The binder, an antibody Fv, covered a mostly helical patch of Clostridium ribosomal protein L7Ae, along with a neighbouring loop and a bit of strand. All structures and binding effects here came from computation, not measurement.

Target: MNNKFYNFLNITRKSGNVLIGYNKCEDAIKHGKMKLVMMTEDLSQNSKDKFTKYCYDRDITIIRDMDKEELNAYLCSKEIKIIGITDENMSNKLLDLWRTTNN

Starting Fv: VH: EVQLLESGGGLVQPGGSLRLSCAASGFNIRPYAQSWVRQAPGKGLEWVSAISFSGDETYYADSVKGRFTISRDNSKNTLYLQMNSLRDEDTAVYYCAKGLQAIGPHSLRDWGQGTLVTVSS VL: DIQMTQSPSSLSASVGDRVTITCQASQDIGKYVNWYQQRPGKAPKLLIFEASLLRTGVPSRFSGSGSGTDFTFTISSLQPEDIATYYCQQSDDYPLTFGQGTKLEIK

Modelled complex:
């Protein structure tokens, strides 16, 4: 478990740079605000395909297959399946820390 | 407009060295993994190397491992391929390409137009 | 390394024909297959990513399907501008690997 990733995710959230949920992420993507989209492994295939295509069309970086239970535990929620990061520098830091988690 | 422009190709003798550059414009390379792909005359596509967004992870095809070094300079928005100990079979058009994933294997969404490397005595 | 076996190596068809190209992976790669079009003298262009997702701006006559080891690329009604070489490529693991290519010609 990578506490550094989730600690920085909470810092990013407190700064107002994390969007949570399908509708907020879709809106931010369409308005050009999104820098990074992260999806849990259990997001429906239709939703995965839709957001993957949105991101490919708009040159937005994607992480898929986040552990749902781990993400929701750190965000104190039960039902989060998709989040988005709107700050470029914070998204880059999260990506660096995510690499460590997957290794 | 997203553009990738390769440079640094040319004629070089076997055993020689060459450094390829890929300058990006219209976007910031920083969040993306990038690859070099080559195509020998009349042949198919062969992936050569990839680098993660930070430069911390690098990957090479077996045919170039130990001879080629991929690197990036995010402040200059540029990807590099240092090619040493060049061989006849390295003759190809070299493309730089990027996907959308910051690390790991990726689709190649955007491509440059390529630069020709000819290795001949 | 994951080998991608693409067939046929060349194909000749008439305008309006349905064209099918297949690609077989040496192991289960999920949906992580991409399809590229390369016109003579040009850089490759991504048409389809993750087996079936059509890049915006690519005509709807192009499609892809499959998962696991067997993948299919289809042109529903061949057009004169579709003369190109087509490649599949897996993006499941390094080294990234391409099929051998399919050269498509129009009769």
């Amino acid at each position: 478990m990578n506490n550094k990733f989730y600690n920085f995710l909470n810092i990013t959230r407190k700064s107002g740079n994390v969007l949570i949920g399908y509708n907020k992420c879709e809106d931010a993507i369409k308005h050009g605000k999104m820098k990074l989209v992260m999806m849990t492994e259990d997001l429906s295939q239709n939703s995965k395909d839709k957001f993957t295509k949105y991101c490919y069309d708009r040159d937005i970086t994607i992480i898929r297959d986040m552990d749902k239970e781990e993400l929701n535990a750190y965000l104190c929620s039960k039902e989060i399946k998709i989040i988005g990061i709107t700050d470029e520098n914070m998204s880059n830091k999260l990506l660096d820390l995510w690499r460590t988690t997957n290794n | 407009e997203v553009q990738l422009l390769e440079s640094g190709g040319g004629l070089v003798q076997p055993g020689g060295s060459l450094r390829l550059s890929c300058a990006a414009s219209g976007f910031n390379i920083r969040p993306y993994a990038q690859s070099w792909v080559r195509q020998a005359p009349g042949k198919g596509l062969e992936w050569v190397s990839a680098i993660s967004f930070s430069g911390d992870e690098t990957y090479y095809a077996d045919s170039v491992k130990g001879r080629f070094t991929i690197s990036r300079d995010n402040s200059k928005n540029t990807l590099y391929l240092q090619m040493n100990s060049l061989r006849d079979e390295d003759t190809a058009v070299y493309y730089c390409a990027k996907g959308l994933q910051a690390i790991g294997p990726h689709s190649l969404r955007d491509w440059g137009q390529g630069t020709l490397v000819t290795v001949s005595s | 390394d994951i080998q991608m076996t693409q067939s046929p190596s060349s194909l000749s068809a008439s305008v309006g024909d349905r064209v099918t190209i297949t690609c077989q992976a040496s192991q289960d790669i999920g949906k992580y297959v991409n399809w590229y079009q390369q016109r003579p003298g040009k850089a490759p262009k991504l048409l389809i990513f993750e087996a079936s997702l059509l890049r915006t701006g690519v005509p709807s006559r192009f499609s892809g399907s499959g998962s696991g080891t067997d993948f299919t690329f289809t042109i529903s009604s061949l057009q004169p501008e579709d003369i190109a070489t087509y490649y599949c490529q897996q993006s499941d693991d390094y080294p990234l690997t391409f099929g051998q290519g399919t050269k498509l010609e129009i009769k």

Numbering runs sequentially along each chain, not by an antibody scheme. Each mutant was built on and compared with the baseline, meaning the best design so far. The starting Fv could not be placed reliably on the target.

## Mutant 1: VH 30, VL 54

Swapping R to K at VH position 30 and L to R at VL position 54 left predicted affinity about level, so the baseline stayed. CDR-H1 kept its positive charge and CDR-L2 gained one, but the binding mode remained uncertain.

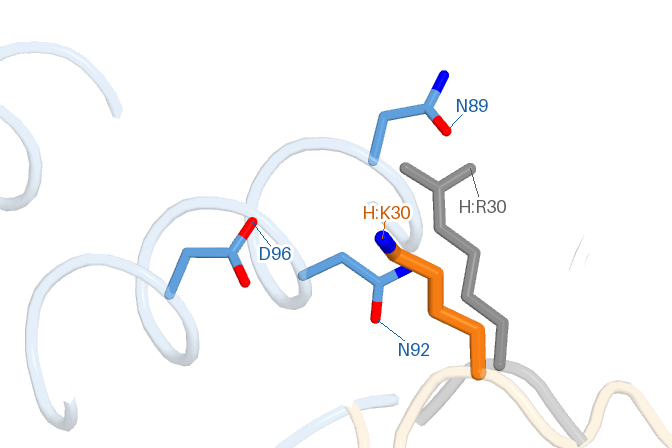
R to K at VH position 30, with the old side chain gray, the new one orange, and target N89, N92 and D96 blue. Throughout, dashed lines are the polar contacts of just the one model drawn; the text goes by what most predictions agree on, which may be fewer bonds.

## Mutant 2: VL 53

L to V at VL position 53 ranked lower. Valine made this CDR-L2 side chain shorter and beta-branched, though there were no dependable contacts to explain the drop.

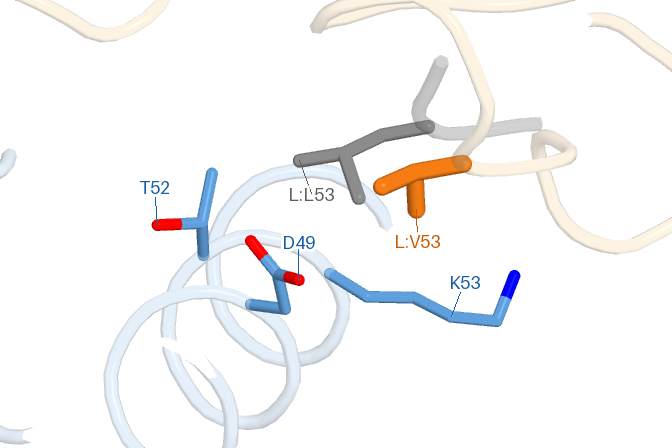
L to V at VL position 53, beside target D49, T52 and K53.

## Mutant 3: VL 53

L to R at VL position 53 also gave a predicted loss. A long, charged side chain replaced a hydrophobic one, and the Fv's placement was still unresolved.

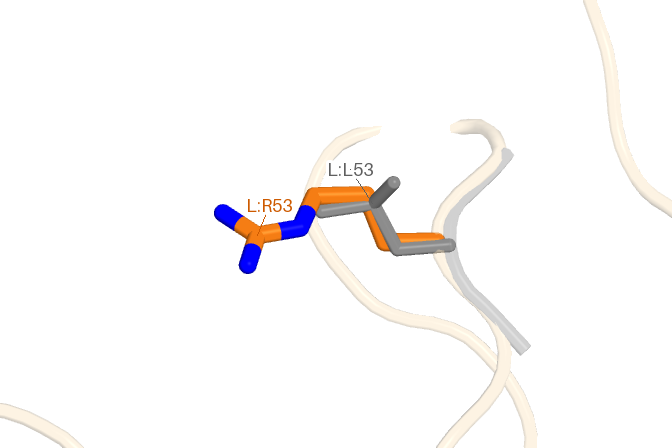
L to R at VL position 53, with the old binder overlaid on the new pose and no target residue near enough to draw.

## Mutant 4: VH 32 and 100

With Y to F at VH position 32 and L to K at VH position 100, predicted affinity fell. CDR-H1 lost a hydroxyl while CDR-H3 gained a charge, and either could have been responsible.

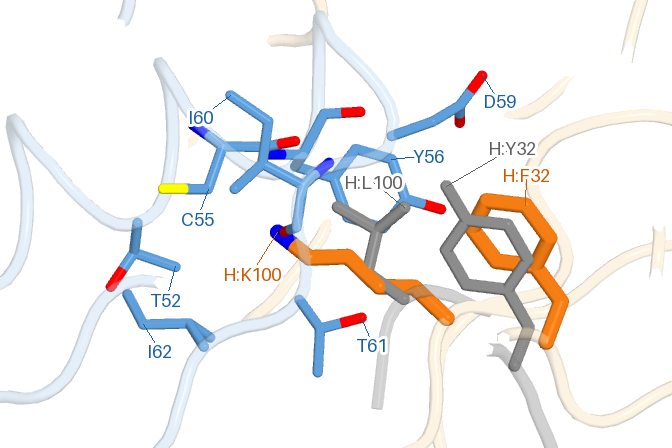
Y to F at VH position 32 and L to K at VH position 100, with target Y56, D59 and T61.

## Mutant 5: VH 54, VL 55

S to A at VH position 54 plus R to E at VL position 55 ranked lower. The pair removed a CDR-H2 hydroxyl and reversed a CDR-L2 charge, with no trustworthy structure to show which mattered.

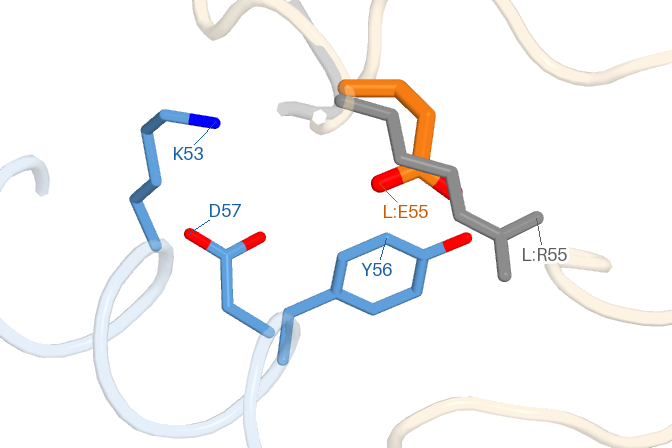
R to E at VL position 55, with target K53, Y56 and D57.

## Mutant 6: VL 49 and 50

Combining F to E at VL position 49 with E to T at VL position 50 produced a predicted loss. In effect, an acid moved from CDR-L2 into the adjacent framework at the expense of an aromatic ring.

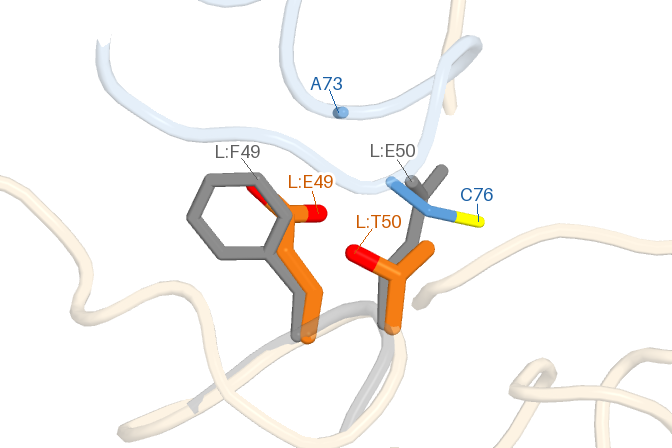
F to E at VL position 49 and E to T at VL position 50, with the old binder overlaid on the new pose near target A73 and C76.

## Mutant 7: VH 109

After R to E at VH position 109, predicted affinity fell. This CDR-H3 site may prefer a positive charge, although no reliable contacts backed that inference.

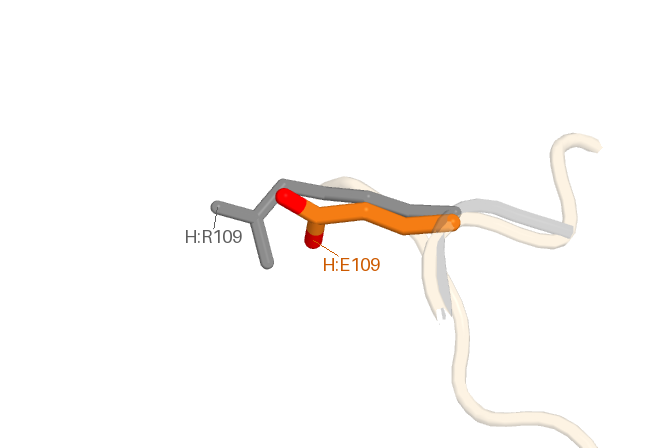
R to E at VH position 109, with the old binder overlaid on the new pose and no target residue in drawing range.

## Mutant 8: VH 30 and 31

R to Y at VH position 30 with P to N at VH position 31 ranked below the baseline. CDR-H1 gave up both a charge and proline's backbone restraint, and their effects could not be separated.

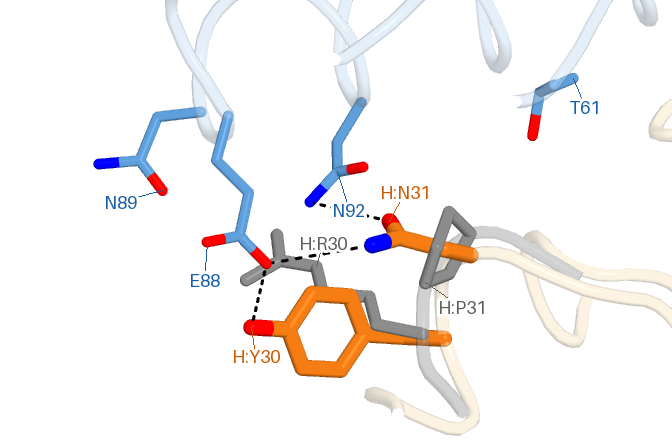
R to Y at VH position 30 and P to N at VH position 31, near target T61, E88, N89 and N92.

## Mutant 9: VH 109, VL 50

R to L at VH position 109 and E to F at VL position 50 brought a predicted loss. Both replaced charged CDR residues with hydrophobic ones incapable of salt bridges, but the pose was too doubtful to establish a cause.

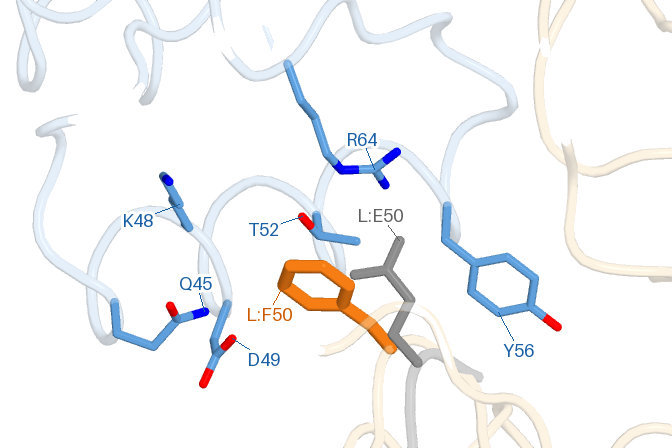
E to F at VL position 50, with target D49, T52, Y56 and R64.

## Mutant 10: VH 32

Y to W at VH position 32 ranked lower. Like the phenylalanine in mutant 4, tryptophan lacked tyrosine's hydroxyl, a possible common cause that the uncertain structures could not confirm.

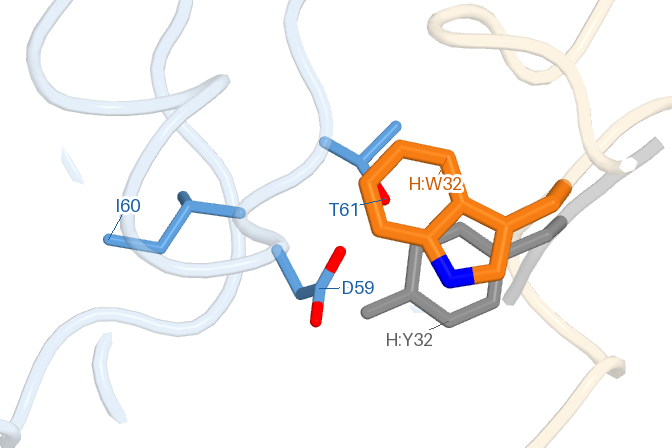
Y to W at VH position 32, beside target D59, I60 and T61.

## Mutant 11: VL 49

Swapping F to W at VL position 49 lowered predicted affinity. This framework site stayed aromatic, so size or shape may have mattered.

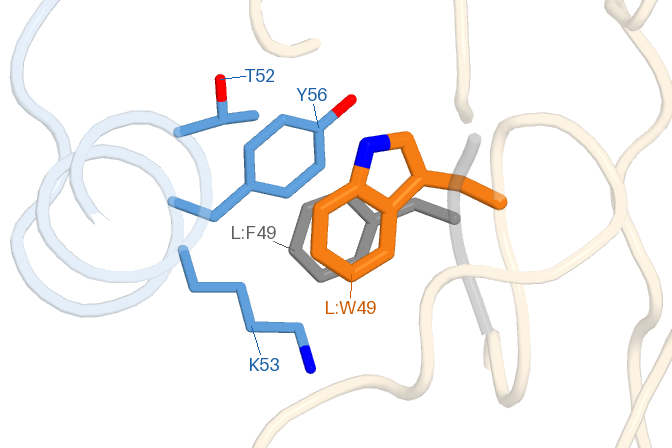
F to W at VL position 49, with target T52, K53 and Y56.

## Mutant 12: VH 100 and 109

L to Y at VH position 100 together with R to Q at VH position 109 was a predicted loss. CDR-H3 gained a ring and lost a charge without settling into a credible pose. The starting Fv remained the baseline.

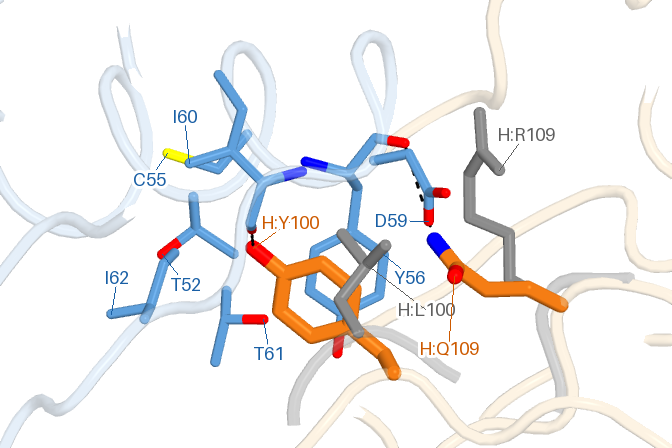
L to Y at VH position 100 and R to Q at VH position 109, near target Y56, D59 and I60.

## Mutant 13: VH 54

S to G at VH position 54 ranked higher and became the baseline. The Fv now had a well-defined pose, yet VH G54 in CDR-H2 only grazed target R99, so direct contact hardly explained the gain. Glycine may have allowed a backbone shape less accessible to serine, or to the alanine tried alongside another swap in mutant 5.

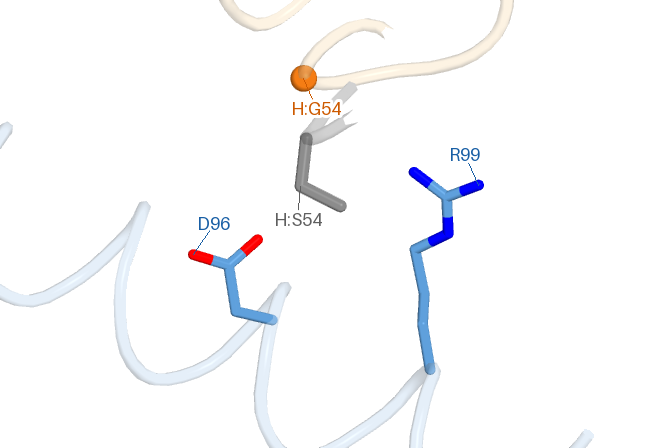
S to G at VH position 54, with target D96 and R99.

## Mutant 14: VL 54

L to F at VL position 54 gave a predicted loss and was dropped. Either residue hydrogen-bonded to target K53 through its own backbone, so the ring added no contact. Elsewhere, VL K31 gained a salt bridge with target D49, while VH R109 lost its hydrogen bond to the backbone of target D57. That trade may have been unfavorable.

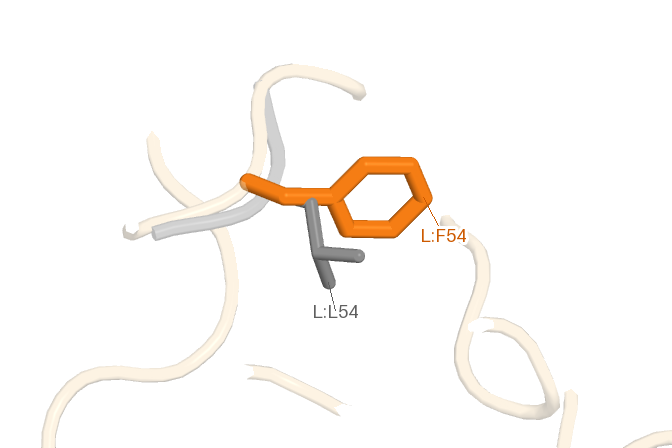
L to F at VL position 54, with no target residue close enough to show.

## Mutant 15: VH 31 and 109

With P to R at VH position 31 and R to K at VH position 109, predicted affinity rose, and both swaps were carried forward. In CDR-H1, the proline had only brushed target T61 and N92. The arginine lay against target E88 and hydrogen-bonded to target S91, N92 and the backbone of K35, a polar patch suited to its reach and hydrogen-bond donors.

VH K109 kept the salt bridge with target D59 and the hydrogen bonds to the backbone of target Y56 and D57, but no longer packed against Y56. Along CDR-H3, VH Q101 settled against target Y56, VH A102 met target T61, and VH I103 traded target W98 for L95. The new CDR-H1 contacts offered a plausible explanation, but neither swap was tested alone.

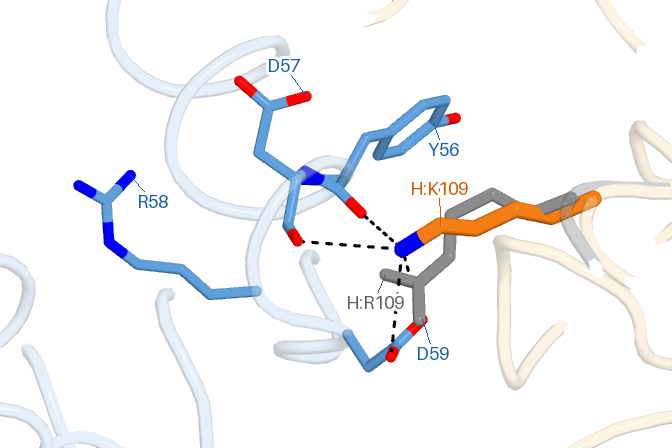
R to K at VH position 109, with target Y56, D57, R58 and D59.

## Mutant 16: VL 53 and 92

L to F at VL position 53 and D to K at VL position 92 gave a predicted gain, and both joined the baseline. The leucine had rested on target T52 alone, whereas the phenylalanine spanned target D49, T52 and K53. VL position 92, in CDR-L3, made no lasting target contact before or after, and VL E50 stopped packing against target Y56.

A broad ring probably covered this helix better, consistent with the earlier losses for valine and arginine. Still, a contribution from the CDR-L3 charge reversal could not be excluded.

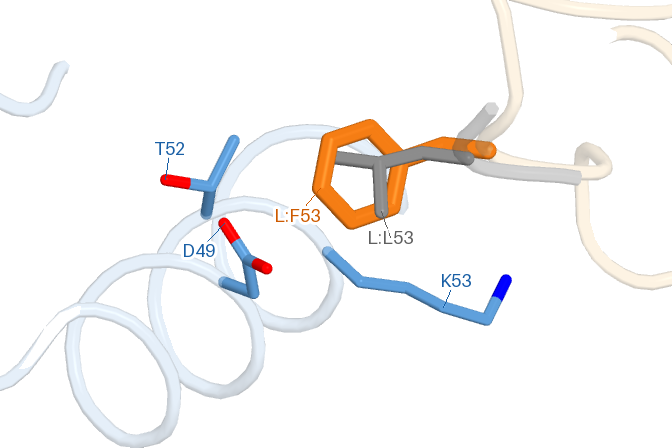
L to F at VL position 53, beside target D49, T52 and K53.

## Mutant 17: VL 32

Y to F at VL position 32 ranked about the same and was not kept. Both rings in this CDR-L1 spot only skimmed target R64, suggesting that the hydroxyl did little. VL E50 regained its packing against target Y56 without evident benefit.

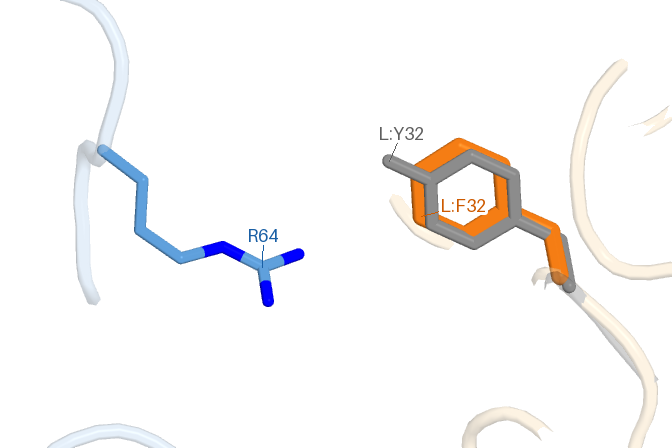
Y to F at VL position 32, near target R64.

## Mutant 18: VH 52 and 53

S to D at VH position 52 with F to N at VH position 53 caused a large predicted loss, leaving the baseline unchanged. VH F53 had lain across target N92, L95 and D96, with its backbone hydrogen-bonded to target R99. Asparagine kept only glancing contact with target L95, D96 and R99, and VH D52 lost serine's faint touch on R99.

The disruption extended beyond CDR-H2: VH Q101 lost its packing against target T61 and its hydrogen bonds to the backbone of target I60 and I62. Removing the ring may have loosened an anchor, though the added acid could also have contributed.

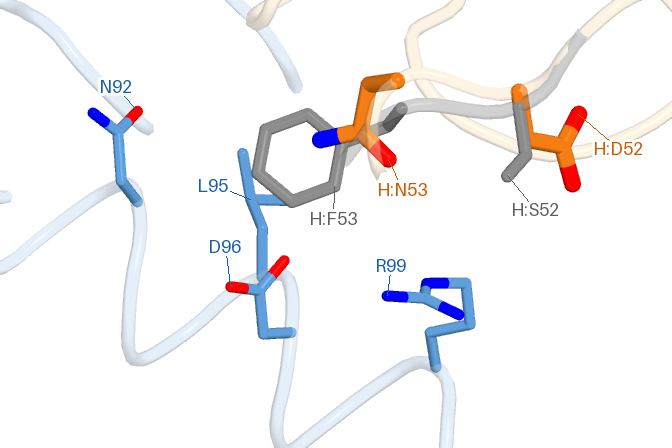
S to D at VH position 52 and F to N at VH position 53, with target N92, L95, D96 and R99.

## What the predictions favored

Mutant 16 was the best design overall and ranked far higher than the start, with a confidently modelled interface. It carried VH R31, G54 and K109, plus VL F53 and K92.

Final Fv: VH: EVQLLESGGGLVQPGGSLRLSCAASGFNIRRYAQSWVRQAPGKGLEWVSAISFGGDETYYADSVKGRFTISRDNSKNTLYLQMNSLRDEDTAVYYCAKGLQAIGPHSLKDWGQGTLVTVSS VL: DIQMTQSPSSLSASVGDRVTITCQASQDIGKYVNWYQQRPGKAPKLLIFEASFLRTGVPSRFSGSGSGTDFTFTISSLQPEDIATYYCQQSKDYPLTFGQGTKLEIK

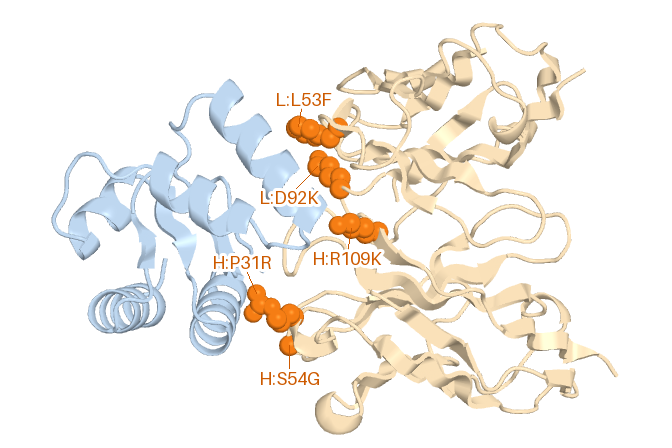
The final complex, with the target pale blue, the binder pale orange and side chains that differ from the start as orange spheres.

The predictions favored aromatic rings on the target's helices: VH F53 against target N92, L95 and D96, VL F53 against target D49, T52 and K53, and VL F49 against target K53 and Y56. Glycine at VH position 54 was the only swap to give a predicted gain by itself.

Charged and polar side chains complemented the rings. VH K98 and K109 formed salt bridges with target D59, while VH Y32 and Q101 hydrogen-bonded to that target loop's backbone. VH R31 reached target S91 and N92. VH R30, VH D56 and VL E50 paired with target D96, R99 and R64, respectively.

The predictions argued against an acid at VH position 109, valine or arginine at VL position 53, phenylalanine at VL position 54, and tryptophan at VH position 32 or VL position 49. Above all, they disfavored replacing VH S52 and F53 together with aspartate and asparagine.